Researcher: The target is a DUF1805 domain-containing protein from the Terrabacteria group: MITVNPLEVEGMFFTAITVELPKTNLLMISNEIGYIMCGALDVDLLNDKLKDRDVIAARAVGVKTIDELLHAPLQKITDASKAFGWEVGMIGKDALIKIS

The starting nanobody, numbered sequentially along its chain, is: QVQLQESGGGLVQAGGSLRLSCTTSGFTDSIKVVSWFRQAPGEEREFVGAIRIHADTTDYADSVKGRFTISRDNAKNTFYLQMNSLKTEDTAVYYCAAMLRLPRYLRNEGDYDYWGQGTQVTVSS

Modeller: All structures and binding effects here are computed predictions, not measurements.

Researcher: What does Ala55→Tyr do in the binder's CDR2?

Modeller: The alanine rests against target Phe84 and Lys98, and its backbone hydrogen-bonds to that lysine. With tyrosine, predicted affinity is much lower. The mutant cannot be placed reliably, perhaps because the ring needs more room than this site offers.

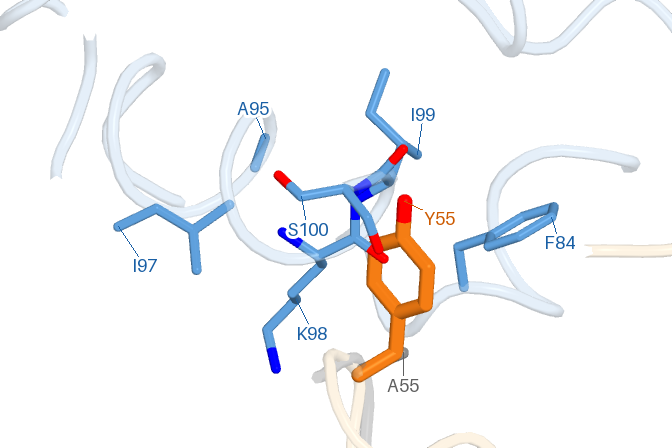
Ala55→Tyr is overlaid on the earlier pose, with the old side chain gray, the new one orange and target residues, including Phe84 and Lys98, blue. Here and below, any dashes link polar atoms that lie close in one sampled model; the text goes by what most predictions agree on, which may be fewer bonds.

Researcher: And Ala55→Met, beside the same target residues?

Modeller: The predicted effect is negative, and the binding geometry is uncertain. Methionine is flexible, but may still be too large. The starting design remains the current lead.

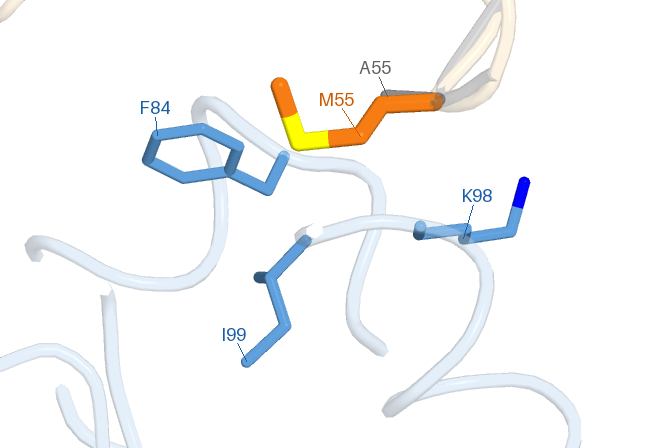
Ala55→Met is overlaid on the earlier pose beside target Phe84, Lys98 and Ile99.

Researcher: What about Arg104→Ile in CDR3?

Modeller: The arginine only grazes target Ala80, Ala83 and Phe84. This mutant is expected to be a stronger binder and becomes the current lead. Isoleucine settles against target Asp54, Ala80 and Ala83, suggesting that a compact hydrophobic group suits this largely nonpolar patch better than a long, charged one.

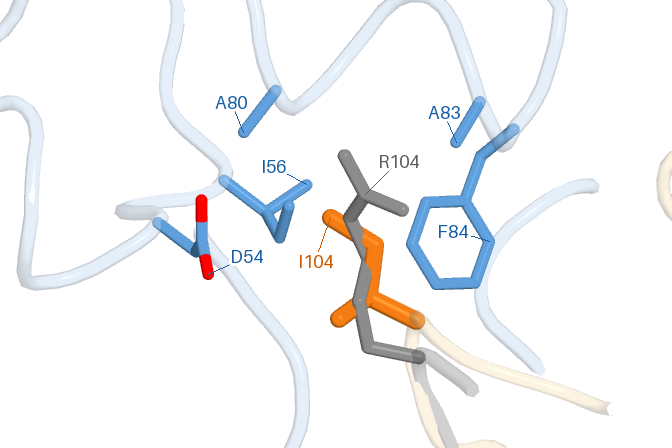
Arg104→Ile is shown with target Asp54, Ile56, Ala80, Ala83 and Phe84.

Researcher: With Ile104 in place, how does Arg52→Lys fare in CDR2?

Modeller: The arginine lies against target Ala83 and Phe84 and hydrogen-bonds to the Ala83 backbone. Predicted affinity is far lower with lysine, and no dependable arrangement emerges. Positive charge alone seems insufficient, since lysine keeps it but lacks arginine's reach and flat guanidinium group.

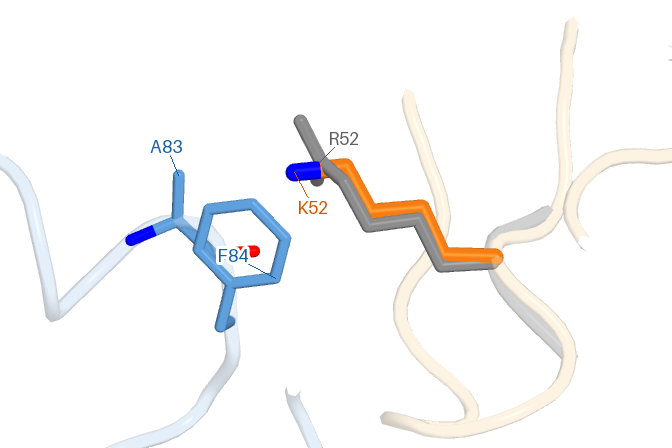
Arg52→Lys is overlaid on the earlier pose beside target Ala83 and Phe84.

Researcher: What happens with Tyr105→Asn in CDR3?

Modeller: The tyrosine touches target Asp54 and hydrogen-bonds to it. Predicted affinity is about the same, so the current lead keeps tyrosine. Asparagine makes no lasting contact, while binder Ile104 trades target Ala80 and Ala83 for Ile56. Either the hydrogen bond contributes little, or the repacking may offset its loss.

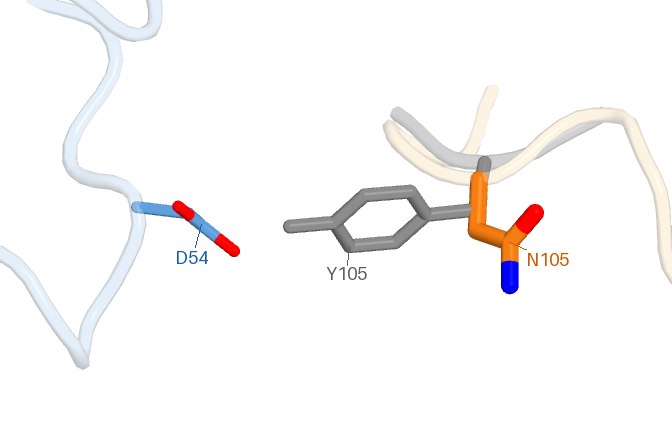
Tyr105→Asn is shown with target Asp54.

Researcher: What does Ala55→Tyr do now that the binder carries Ile104?

Modeller: The alanine still adjoins target Phe84 and Lys98, and the predicted effect is again strongly negative. The placement is unreliable, and the CDR3 substitution apparently does nothing to make room for a ring in CDR2.

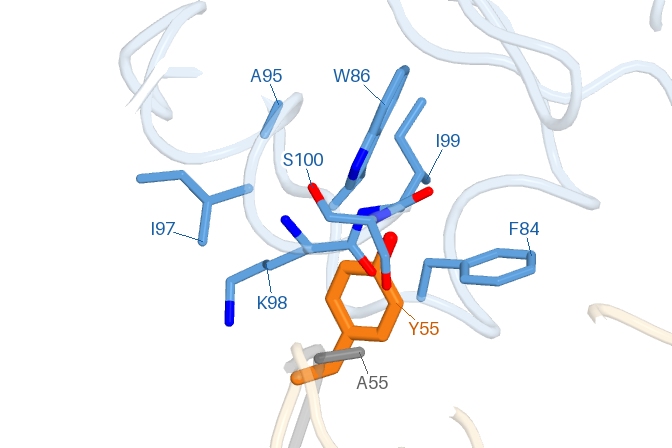
Ala55→Tyr is overlaid on the earlier pose near target Phe84, Trp86 and Lys98.

Researcher: How about Arg52→His, at the binder's contact with target Ala83 and Phe84?

Modeller: This is expected to be a much weaker binder than the current lead. Its position on the target is unresolved. Histidine can donate a hydrogen bond, but is probably too short to reach the backbone as arginine does.

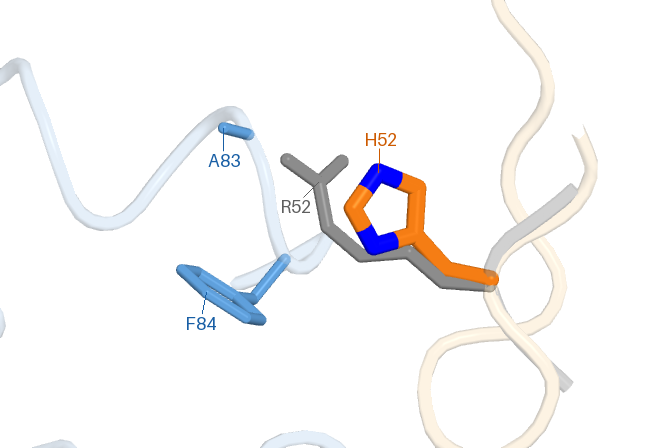
Arg52→His is overlaid on the earlier pose beside target Ala83 and Phe84.

Researcher: What follows from Lys32→Leu in CDR1?

Modeller: The lysine sits against Ser100, the last residue of the target chain. Predicted affinity is much lower, with no trustworthy model of the complex. A polar chain end plausibly favors a flexible, positive side chain over a branched hydrocarbon, though no salt bridge is predicted there.

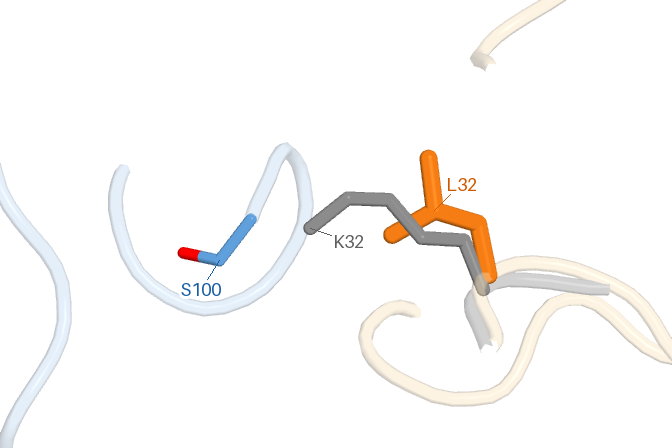
Lys32→Leu is overlaid on the earlier pose beside target Ser100.

Researcher: And Arg52→Tyr in the binder?

Modeller: That replaces the arginine bonded to the target's Ala83 backbone, and the predicted effect is strongly negative. The geometry is uncertain, but a rigid ring may be unable to put its hydroxyl where arginine donates its hydrogen bond.

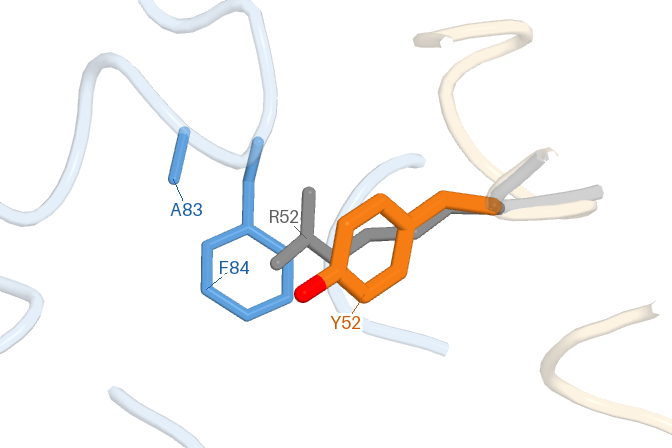
Arg52→Tyr is overlaid on the earlier pose beside target Ala83 and Phe84.

Researcher: What does Leu102→Trp do in CDR3?

Modeller: The leucine nestles among target Ile33, Phe84 and Ile99. With tryptophan, predicted affinity is far lower, and the nanobody has no well-defined placement. Both residues are hydrophobic, so the likely problem is size and shape.

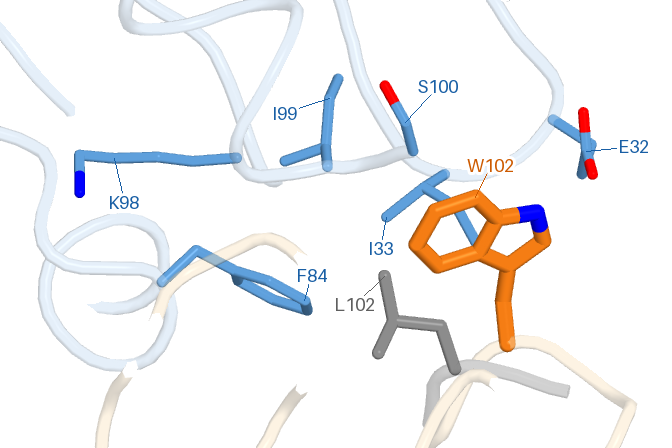
Leu102→Trp is overlaid on the earlier pose near target Ile33, Phe84 and Ile99.

Researcher: What about the binder substitution Arg52→Met, facing target Ala83 and Phe84?

Modeller: A much weaker binder is expected, again without a reliable structure. Methionine is long and flexible but cannot donate a side-chain hydrogen bond. Together, the substitutions here suggest that the site needs arginine's combination of reach, shape and donor groups.

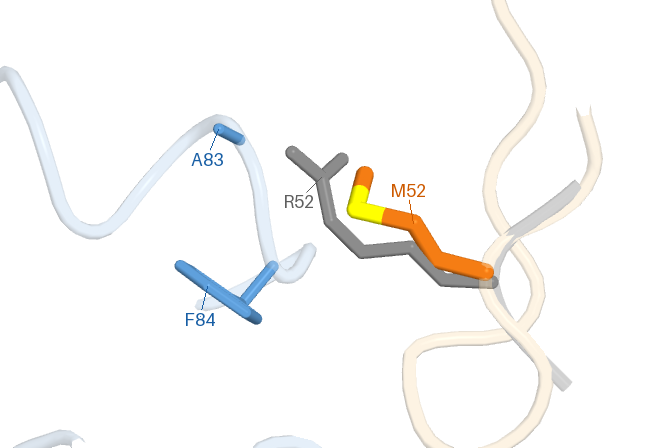
Arg52→Met is overlaid on the earlier pose beside target Ala83 and Phe84.

Researcher: How does Ala55→Val fare, where the binder meets target Phe84 and Lys98?

Modeller: Predicted affinity is much lower, and the new contacts cannot be assigned. Valine is only modestly larger, but branches close to the backbone. As with tyrosine and methionine, the likely explanation is limited space.

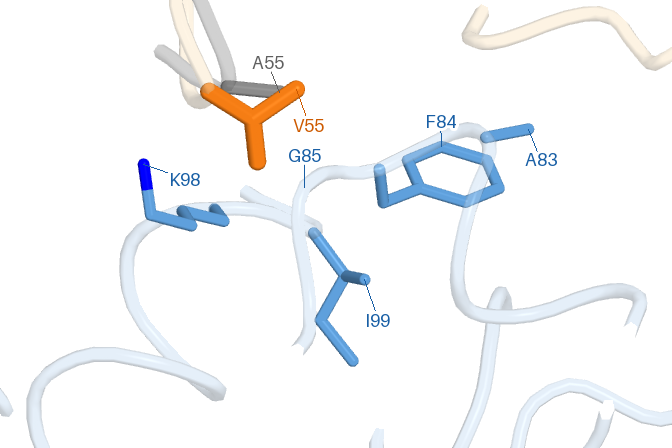
Ala55→Val is overlaid on the earlier pose near target Ala83, Phe84 and Lys98.

Researcher: What happens with Val33→Ala in CDR1?

Modeller: The valine has no consistent contact with the target. The predicted effect is positive, so Ala33 joins Ile104 in the current lead. Alanine makes no steady contact either, but binder Leu102 exchanges target Phe84 for Ser100, and binder Ile104 gains target Ile33. Binder Arg52 loses its contact and hydrogen bond with target Ala83, so that bond alone is unlikely to explain the preference for arginine. The smaller residue may let the loops settle differently, but the contacts do not clearly explain the gain.

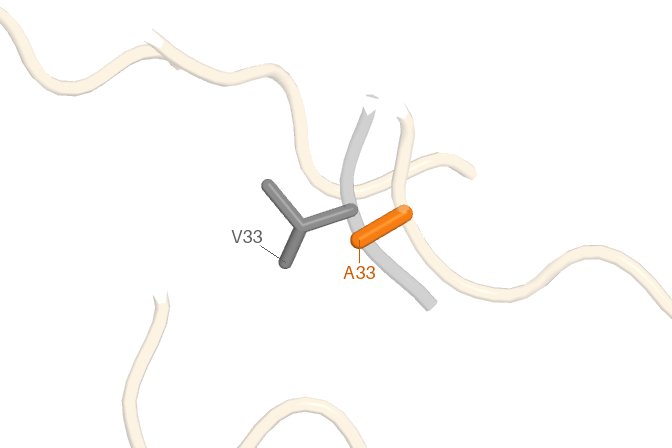
Val33→Ala is shown with no target residue close enough to draw.

Researcher: And Pro103→Arg in CDR3?

Modeller: The proline only brushes target Ile33, Phe84 and Ser100. Predicted affinity is higher, and this mutant becomes the current lead. The arginine itself merely skims target Ile33 and Phe84. However, binder Arg101 gains a salt bridge with target Glu32, and binder Arg52 recovers its contact and hydrogen bond with target Ala83, while binder Leu102 leaves target Ser100. Removing proline's backbone constraint may help the loop position its other residues.

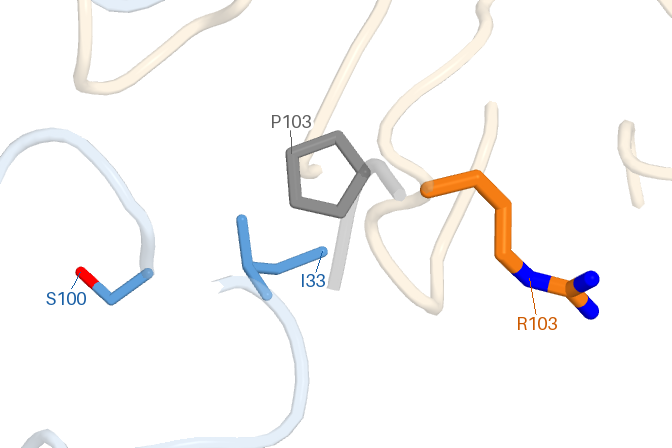
Pro103→Arg is shown with target Ile33 and Ser100.

Researcher: What does His54→Gln do in CDR2?

Modeller: The histidine lies against target Ser100, hydrogen-bonding to its backbone and side chain. Predicted affinity is essentially unchanged, and the current lead retains histidine. Glutamine loses those bonds but touches target Met12, Ile97, Lys98 and Ser100, so broader packing may compensate.

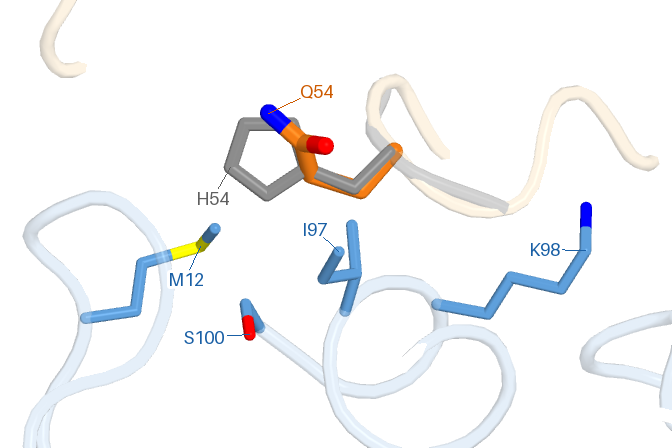
His54→Gln is shown with target Met12, Ile97, Lys98 and Ser100.

Researcher: How about Thr57→Met in the same loop?

Modeller: The threonine contacts target Ala83 and Phe84 and hydrogen-bonds to the Ala83 backbone. The predicted effect is strongly negative. Methionine touches both residues and target Gly85, but the hydrogen bond disappears, and binder Arg52 loses its packing against Ala83. Extra nonpolar contact seems a poor replacement for a well-placed hydroxyl.

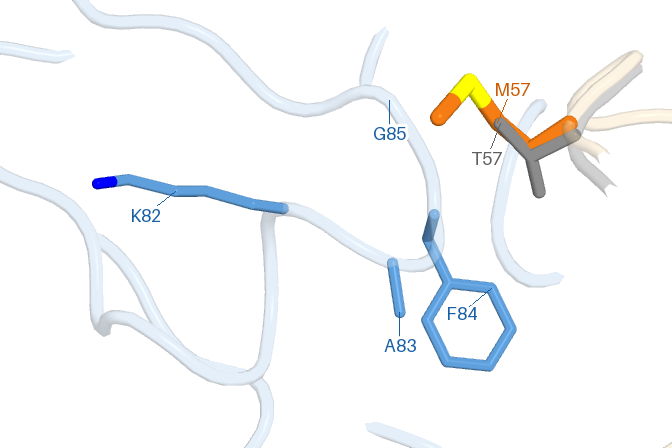
Thr57→Met is shown with target Lys82, Ala83, Phe84 and Gly85.

Researcher: What does Leu102→Trp do with Ala33 and Arg103 in the binder?

Modeller: The leucine again contacts target Ile33, Phe84 and Ile99, and the mutant is expected to be a far weaker binder. Tryptophan keeps the first two contacts but loses Ile99. Binder His54 also loses its hydrogen bonds to target Ser100, and binder Arg101 its salt bridge to target Glu32. The bulky ring probably pushes neighboring parts of the interface out of alignment.

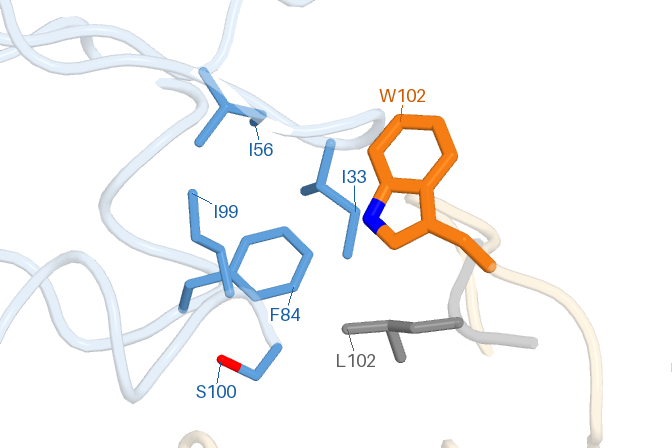
Leu102→Trp is shown with target Ile33, Ile56, Phe84, Ile99 and Ser100.

Researcher: Which design comes out best overall?

Modeller: The nanobody carrying Val33→Ala, Pro103→Arg and Arg104→Ile has a confidently modelled interface and much higher predicted affinity than the start. Its sequence is: QVQLQESGGGLVQAGGSLRLSCTTSGFTDSIKAVSWFRQAPGEEREFVGAIRIHADTTDYADSVKGRFTISRDNAKNTFYLQMNSLKTEDTAVYYCAAMLRLRIYLRNEGDYDYWGQGTQVTVSS

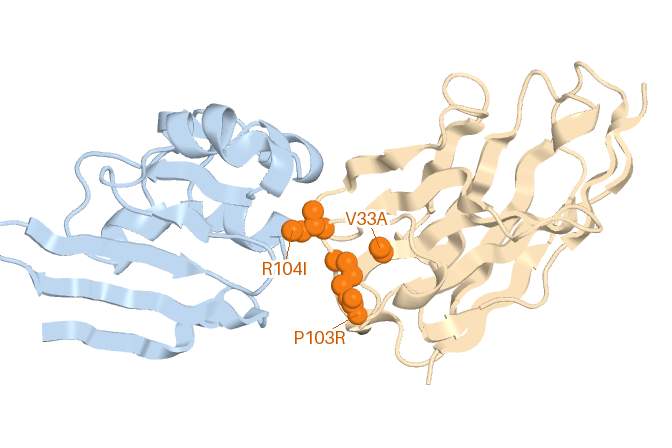
The whole final complex shows the target in pale blue, the binder in pale orange and the side chains that differ from the start as orange spheres.

Researcher: What does this target want from a binder?

Modeller: The predictions favor a close fit around target Ala83 and Phe84. In CDR2, that means arginine at 52 and threonine at 57, both hydrogen-bonding to the target backbone, and a small alanine at 55. In CDR3, they favor medium-sized aliphatic residues: Leu102 against target Ile33, Phe84 and Ile99, and Ile104 against target Ile33 and Ile56.

Among the polar contacts, binder Lys32 meets target Ser100, and binder Arg101 pairs with target Glu32. Binder positions 54 and 105 appear more forgiving, accepting glutamine and asparagine respectively. Binder Ala33 and Arg103 seem to help indirectly, through loop positioning.

The predictions argue against enlarging binder residues 55 or 102, replacing its Arg52 even with lysine, or exchanging its Lys32 or Thr57 for a hydrophobic side chain.